# Side-chain preferences of a minibinder against glycine cleavage system H protein

The starting design is a 70-residue minibinder that rests two helices and a C-terminal loop against its target, the glycine cleavage system H protein from Sphingomonadales. Every structure and outcome described here is predicted, and none comes from measurement.

Target sequence: MTRYFTKDHEWIAVEGSEATVGITHYAQSQLGDITFVEVPAIHATVGKGDSASVVDSVKAASDVYAPVSGTVTAVNAALEDQPELVNSEAEGEGWLWKMTLSDPAELAGLMDEAAYQTFVAEL

Starting design: RTWEFEDGDRRISIEPLDDEGSYHIIIDGVERYITLYESKNLSKSDRKFFFDNLRKVYRFEGPYKDLRNQ

Predicted starting complex, target first:
């Protein structure tokens, strides 16, 4: 399983042709307490950079952009009753959706963890 | 201020009470005083209706500015 990051603070964890998407610990810390999460529809087709999810916090509403193109295969049903998992488990059980990859070459444009940590450190 | 929205036969008014997520809302004639933390106490349908329209009301400033824009 390999994890990649976007400049908009999304993460994607890839295993084979399947992936899990969420927001980083840094992103949740900047948003504050998450109070509602709108997840994509299962079977939706998303293009890289499309808004696939929205997170609402006490401070802001933020689009969550698809890091790569593909099809949504699952959503995190726990977030309906426990949106705070996005705060406490941002890079774990607070994941937003799972998807297949229609174009794995798109991963080449994303940061690995070391590059992302350097990116965040300069903010 | 109070903002009013309609979607088909549904109506909502939203009045922010502070800058910290407290609202006076009326959904289809039913009045509530809620915080964003208490929004999960709304029915599924009412909660989605509230957030769909709340996103039209507020732009929040911060390192992660709301991208829904004015």
């Amino acid at each position: 399983m390999t994890r990649y990051f976007t400049k908009d603070h999304e993460w994607i964890a890839v295993e084979g042709s399947e992936a899990t998407v969420g927001i980083t610990h840094y992103a949740q810390s900047q948003l504050g307490d998450i109070t509602f999460v709108e997840v994509p529809a299962i079977h939706a087709t998303v293009g890289k950079g499309d808004s696939a999810s929205v997170v609402d916090s006490v401070k802001a509403a933020s689009d969550v952009y698809a890091p790569v193109s593909g099809t949504v295969t699952a959503v995190n049903a726990a977030l309906e009753d426990q949106p705070e998992l996005v705060n406490s488990e941002a890079e774990g059980e607070g994941w937003l959706w799972k998807m297949t990859l229609s174009d794995p070459a798109e991963l080449a444009g994303l940061m690995d963890e070391a590059a992302y940590q350097t990116f965040v450190a300069e903010l | 201020r109070t903002w009013e929205f309609e979607d088909g036969d549904r109506r909502i008014s939203i009045e922010p009470l502070d800058d910290e997520g407290s609202y006076h809302i009326i959904i289809d004639g039913v009045e509530r005083y809620i915080t964003l933390y208490e929004s999960k106490n709304l029915s599924k349908s009412d909660r989605k209706f509230f957030f769909d329209n709340l996103r039209k009301v507020y732009r929040f400033e911060g390192p992660y500015k709301d991208l829904r824009n004015q």

On the binder's first helix, L36 and Y37 lie against target V58, while K40 forms a salt bridge with target E84. The second helix sets F51 against target F36 and D56, flanked by K44, R47, K48 and R55, which face an acidic surface including target E38, D56 and E80. In the loop, binder Y64 meets target H9, A27 and L31. All swaps are in the binder, and each mutant is built on, and compared with, the running best.

## 1. Y64→F

Y64→F is predicted to be deleterious and is not kept. Tyrosine rests on target H9, A27 and L31, whereas the mutant cannot be placed reliably. Only the hydroxyl is removed, suggesting that it matters, although the starting contacts do not show why.

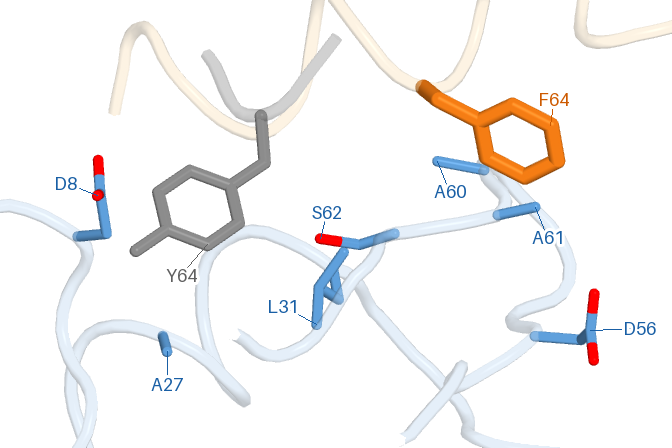
Y64→F laid onto the earlier pose, with the old side chain gray, the new one orange and target residues, including A27, L31 and S62, blue. Here and below, any dashes link polar atoms that lie close in one sampled model; a bond that most other predictions lack is treated as absent in the text.

## 2. Y58→R

Y58→R is predicted to be neutral, so tyrosine stays. Where tyrosine has no steady partner, arginine hydrogen-bonds to the backbone of target S57 and touches target A60. Binder R55 also gains packing against target E38 and A61. Added contacts evidently need not improve a design.

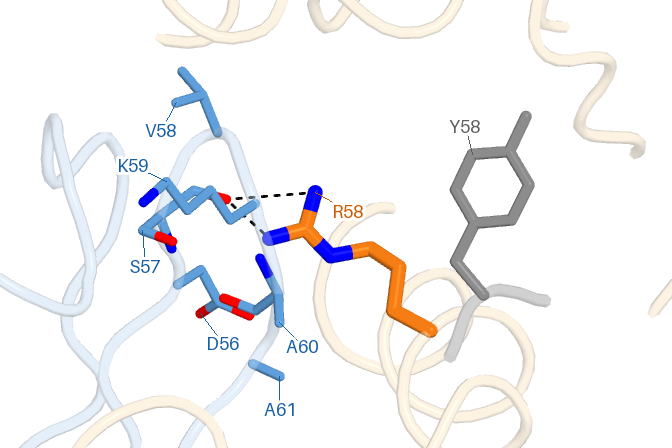
Y58→R beside target S57, V58 and A60.

## 3. K48→Y and L67→V

With K48→Y and L67→V, the modelled interaction gets much weaker, and both are discarded. Tyrosine cannot reproduce the salt bridge from K48 to target E38, while L67 has no stable contact to lose. The mutant's placement is uncertain, and neither swap can be blamed alone.

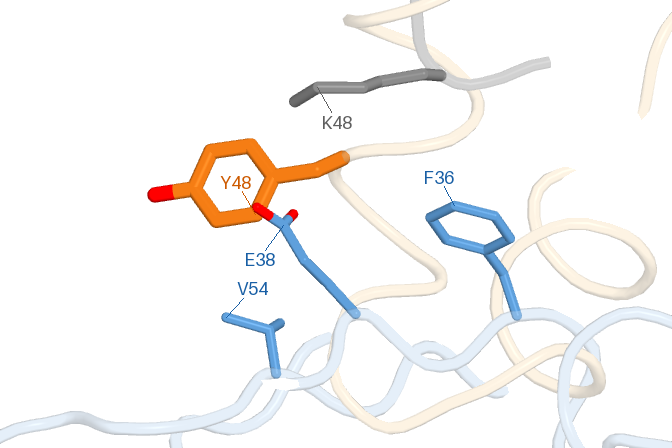
K48→Y overlaid on the earlier pose, near target F36, E38 and V54.

## 4. R47→E and L67→I

The mutant carrying R47→E and L67→I is far inferior by the score and is dropped. R47 lies on target F36 and hydrogen-bonds to the backbone of target T35 and E80. Glutamate cannot donate those bonds and brings negative charge to an acidic surface. That is a plausible cause, but no dependable pose emerges and the loop swap may contribute.

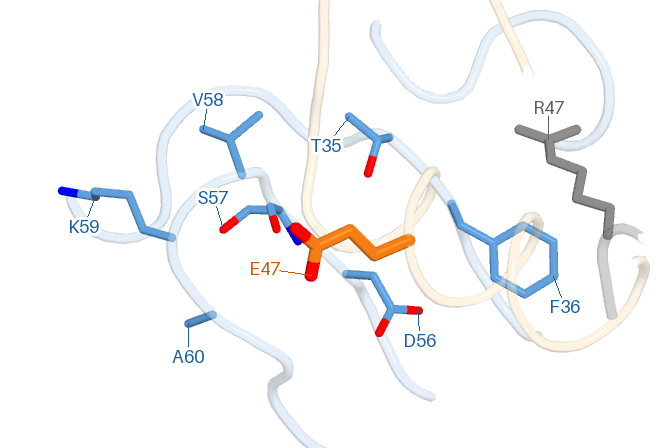
R47→E superimposed on the earlier pose, with target T35, F36 and D56.

## 5. L36→H and R47→K

Together, L36→H and R47→K are predicted to be deleterious, leaving the starting design in place. Histidine is more polar than the leucine that covers target T35 and V58. Lysine keeps the charge of R47 but may not span its backbone partners. Either could matter, and the mutant's position is too uncertain to say more.

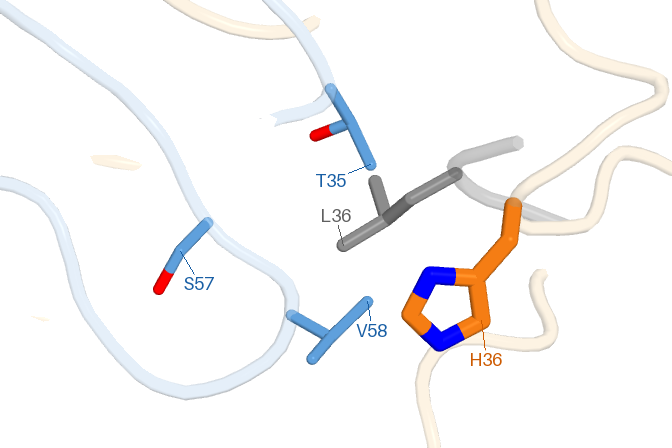
L36→H placed on the earlier pose, beside target T35, S57 and V58.

## 6. D52→R

D52→R is predicted to be beneficial and gives a new running best. Aspartate holds a negative charge near target E38, whereas arginine forms a salt bridge with it, probably turning repulsion into attraction. The pose also shifts: binder K48 trades its bridge to target E38 for packing on target F36, and binder Y64 gains a hydrogen bond to target D63.

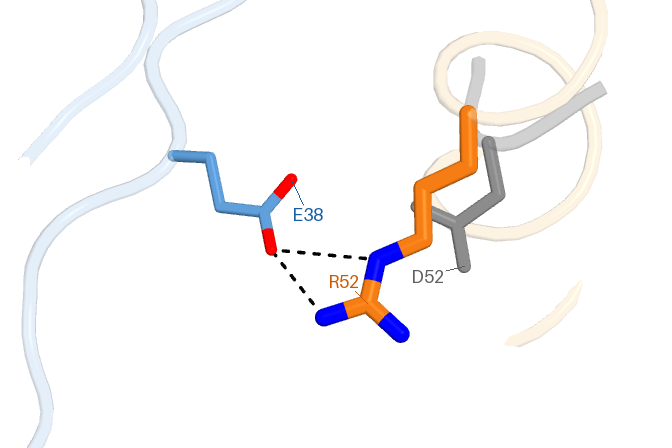
D52→R next to target E38.

## 7. K40→W

After K40→W, the modelled interaction gets weaker, so lysine is retained. On the target, lysine bonds to the D81 backbone, touches P83 and pairs with E84. Tryptophan merely leans on target D81, and in the shifted pose binder Y64 loses its bond to target D63. Aromatic bulk seems a poor substitute for charge here.

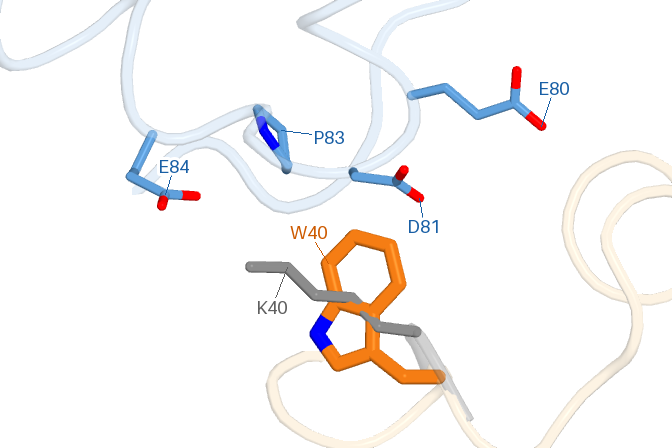
K40→W among target E80, D81, P83 and E84.

## 8. F60→E

F60→E leaves the modelled interaction essentially unchanged and is not adopted. Neither side chain consistently touches the target, which probably explains why so different a residue is tolerated.

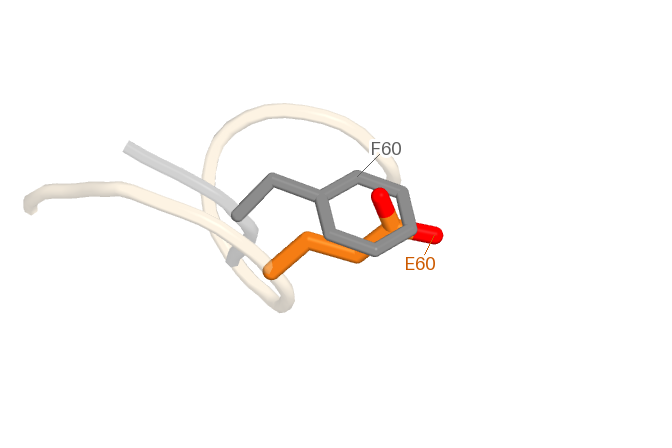
F60→E, with no target residue close enough to draw.

## 9. R52→H

The R52→H mutant is inferior by the score, and arginine remains. Histidine still reaches target E38, but a hydrogen bond replaces the salt bridge. Binder Y58 also loses contact with target A60 and A61, and binder Y64 its bond to target D63. Arginine outperforms both aspartate and the mostly uncharged histidine, suggesting a preference for positive charge.

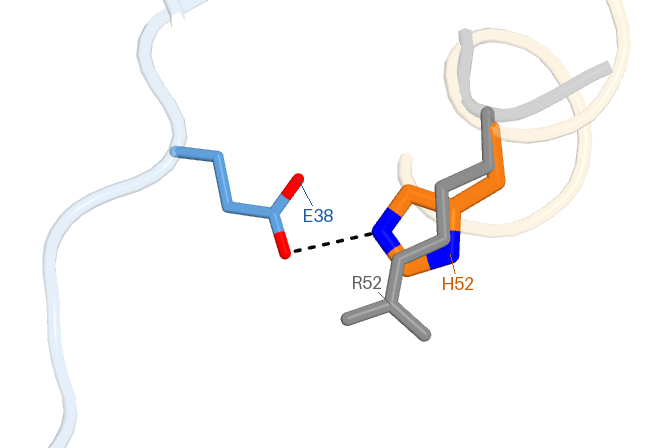
R52→H facing target E38.

## 10. F51→Y

With F51→Y, the modelled interaction gets much stronger, and the swap is carried forward. The ring still lies against target T35, F36 and D56, and now hydrogen-bonds to T35, while binder R47 gives up its bond to that residue's backbone. The likely advantage is a hydroxyl that finds a polar partner without sacrificing aromatic packing.

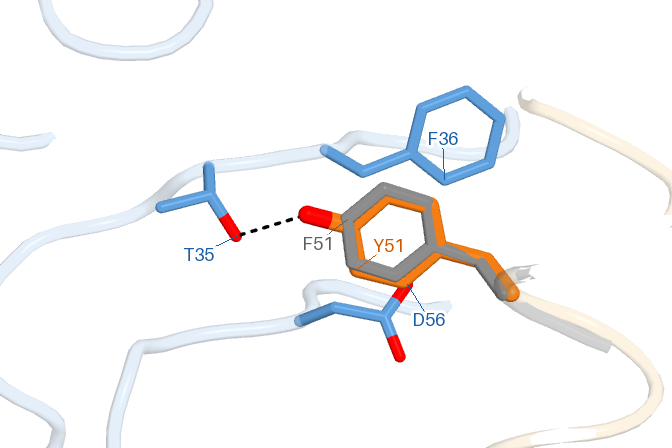
F51→Y against target T35, F36 and D56.

## 11. K40→Y and Y58→W

Combining K40→Y with Y58→W is predicted to be strongly deleterious, and neither is kept. Y40 holds none of lysine's contacts with target D81, P83 and E84. W58 preserves contact with target A61 and adds A60. The loss at position 40 is the likelier cause, given mutant 7, but the effects are not separated.

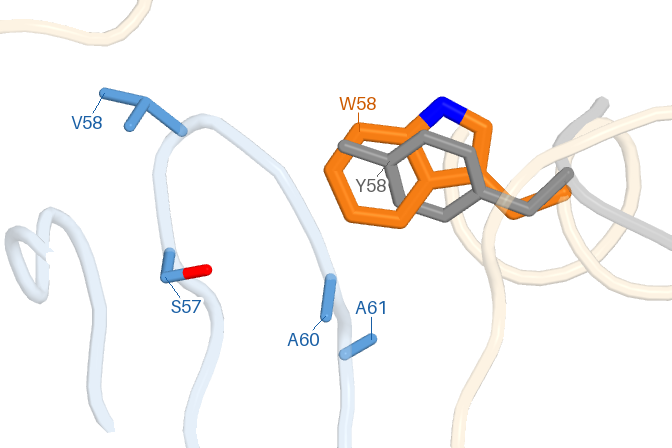
Y58→W near target S57, V58, A60 and A61.

## 12. L36→Y and L67→Y

L36→Y with L67→Y is far inferior by the score, so both leucines stay. Position 36 loses its hold on target T35 and V58, while position 67 moves from target Q30 and L31 to A60. Hydrogen bonds from binder Y37 to target D33 and binder Y51 to target T35 also disappear, suggesting that one or both rings disturb the wider interface.

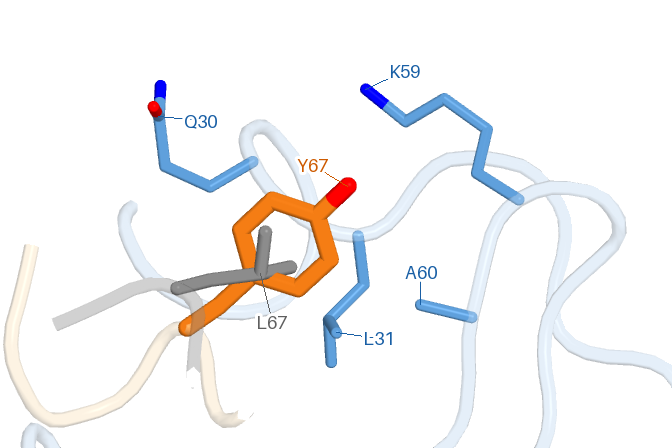
L67→Y with target Q30, L31, K59 and A60.

## 13. K44→N

K44→N weakens the modelled interaction and is set aside. On the second helix, asparagine still touches target E80 but offers a hydrogen bond in place of lysine's salt bridge. As at position 52, a target glutamate appears to prefer a charged partner.

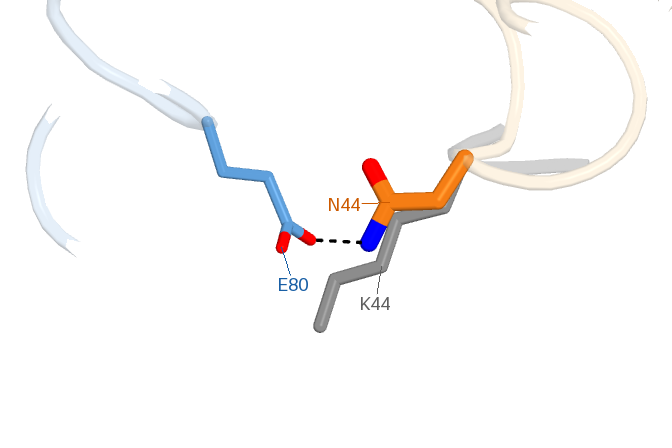
K44→N opposite target E80.

## 14. Y58→R and P63→Q

The pair Y58→R and P63→Q is superior by the score, and both enter the running best. Whereas Y58 leans on target A61, R58 hydrogen-bonds to the target backbone at S57, V58 and A60. P63 only grazes target K59, but Q63 makes a main-chain hydrogen bond with the backbone of target A61, perhaps because replacing proline frees the loop and supplies an amide hydrogen. Y58→R alone is neutral in mutant 2, but on a different background, so the credit cannot be divided.

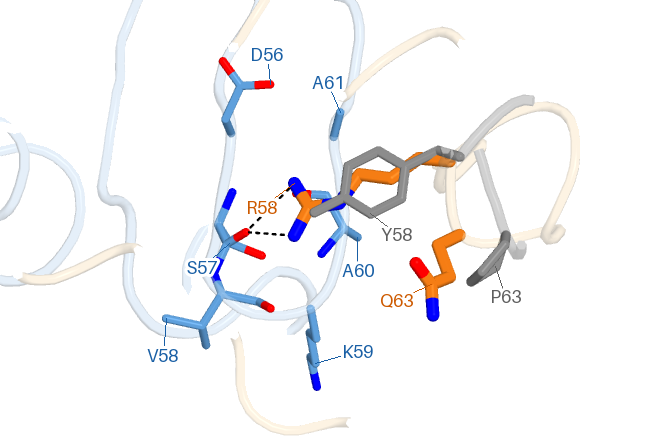
Y58→R and P63→Q along target residues D56 to A61.

## 15. K65→I and L67→F

K65→I and L67→F are jointly predicted to be beneficial and are carried forward. I65 loses lysine's bond to the backbone of target Q30, yet keeps its packing on target L31 and A60 and its main-chain bonds to target A61 and S62. L67 touches target A27 and L31, while the larger F67 spreads across target D8, H9, A27 and Q30. Binder R59 gains a salt bridge to target D63, and binder R68 a bond to the backbone of target G49. A better-seated loop may explain the shared gain.

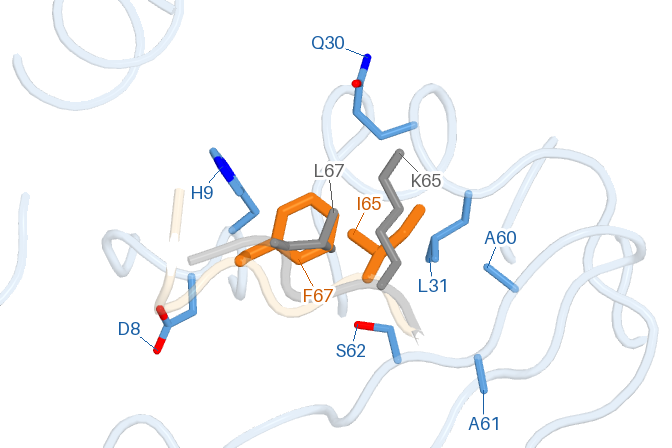
K65→I and L67→F amid target D8, H9, Q30, L31 and A60.

## 16. K48→R

K48→R is predicted to be neutral and is not retained. Lysine by now only brushes target F36 and E38, and arginine restores a salt bridge to the latter. It may add little because binder R52 and R55 already pair with that glutamate.

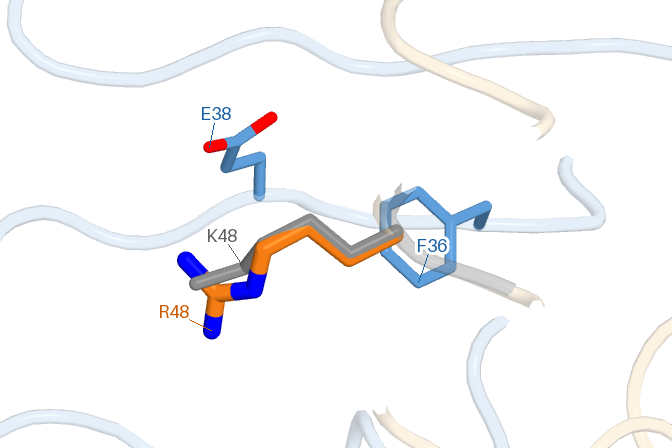
K48→R beside target F36 and E38.

## 17. L36→W and R55→Y

When L36→W accompanies R55→Y, the modelled interaction gets much weaker, and the running best stands. Tyrosine cannot replace the salt bridges from R55 to target E38 and D56, and tryptophan may crowd leucine's site on target T35 and V58. With no trustworthy pose and two swaps at once, both explanations are tentative.

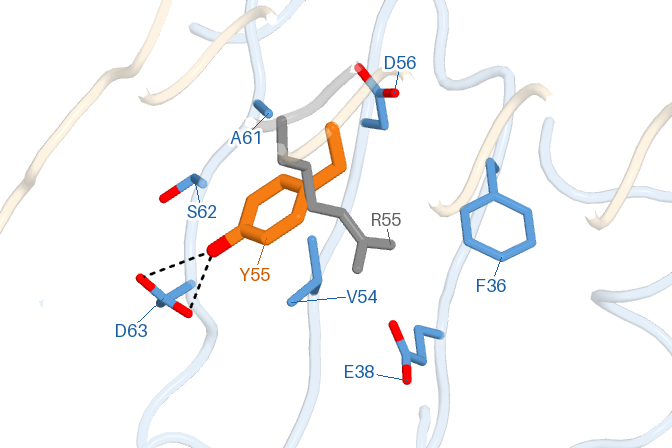
R55→Y laid over the earlier pose, near target E38, V54 and D56.

## 18. K40→R and K48→A

The K40→R and K48→A mutant is about level by the score and is not adopted. Both lysines make only glancing contact at this stage. R40 bonds to the backbone of target D81, A48 skims target F36, and binder R68 loses its packing on target D8. Both sites seem peripheral here, although opposing effects could cancel.

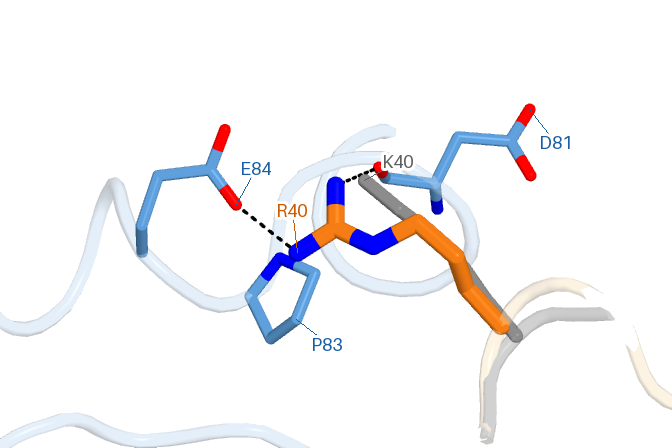
K40→R near target D81, P83 and E84.

## The final design and what the target favors

The overall best is mutant 15, which carries F51→Y, D52→R, Y58→R, P63→Q, K65→I and L67→F. It is far superior to the start by the score, and its interface is confidently predicted.

Final design: RTWEFEDGDRRISIEPLDDEGSYHIIIDGVERYITLYESKNLSKSDRKFFYRNLRKVRRFEGQYIDFRNQ

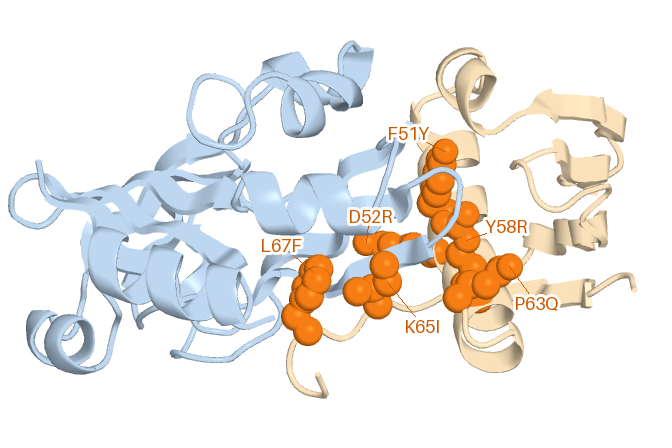
The whole final complex, with the target pale blue, the binder pale orange and side chains that differ from the start as orange spheres.

The predictions favor a second helix with tyrosine at position 51, resting on target F36 and hydrogen-bonding to target T35, surrounded by positive charge. Binder K44 pairs with target E80, R52 with target E38, R55 with target E38 and D56, and R59 with target D63, while R47 and R58 engage the target backbone. On the first helix, L36 and Y37 cover target V58. The favored loop keeps Y64, bonds through its main chain to target A61 and S62, and presents hydrophobic I65 and F67, although support for these two is joint.

The predictions disfavor an acid facing target E38, uncharged replacements for binder K44 or R52, aromatic residues at position 40 and, on the starting design, phenylalanine at position 64. Rings at position 36 and replacements for R47 or R55 also look risky, on the evidence of paired swaps only. Binder position 60 tolerates glutamate, and a further salt bridge from position 48 brings no predicted gain.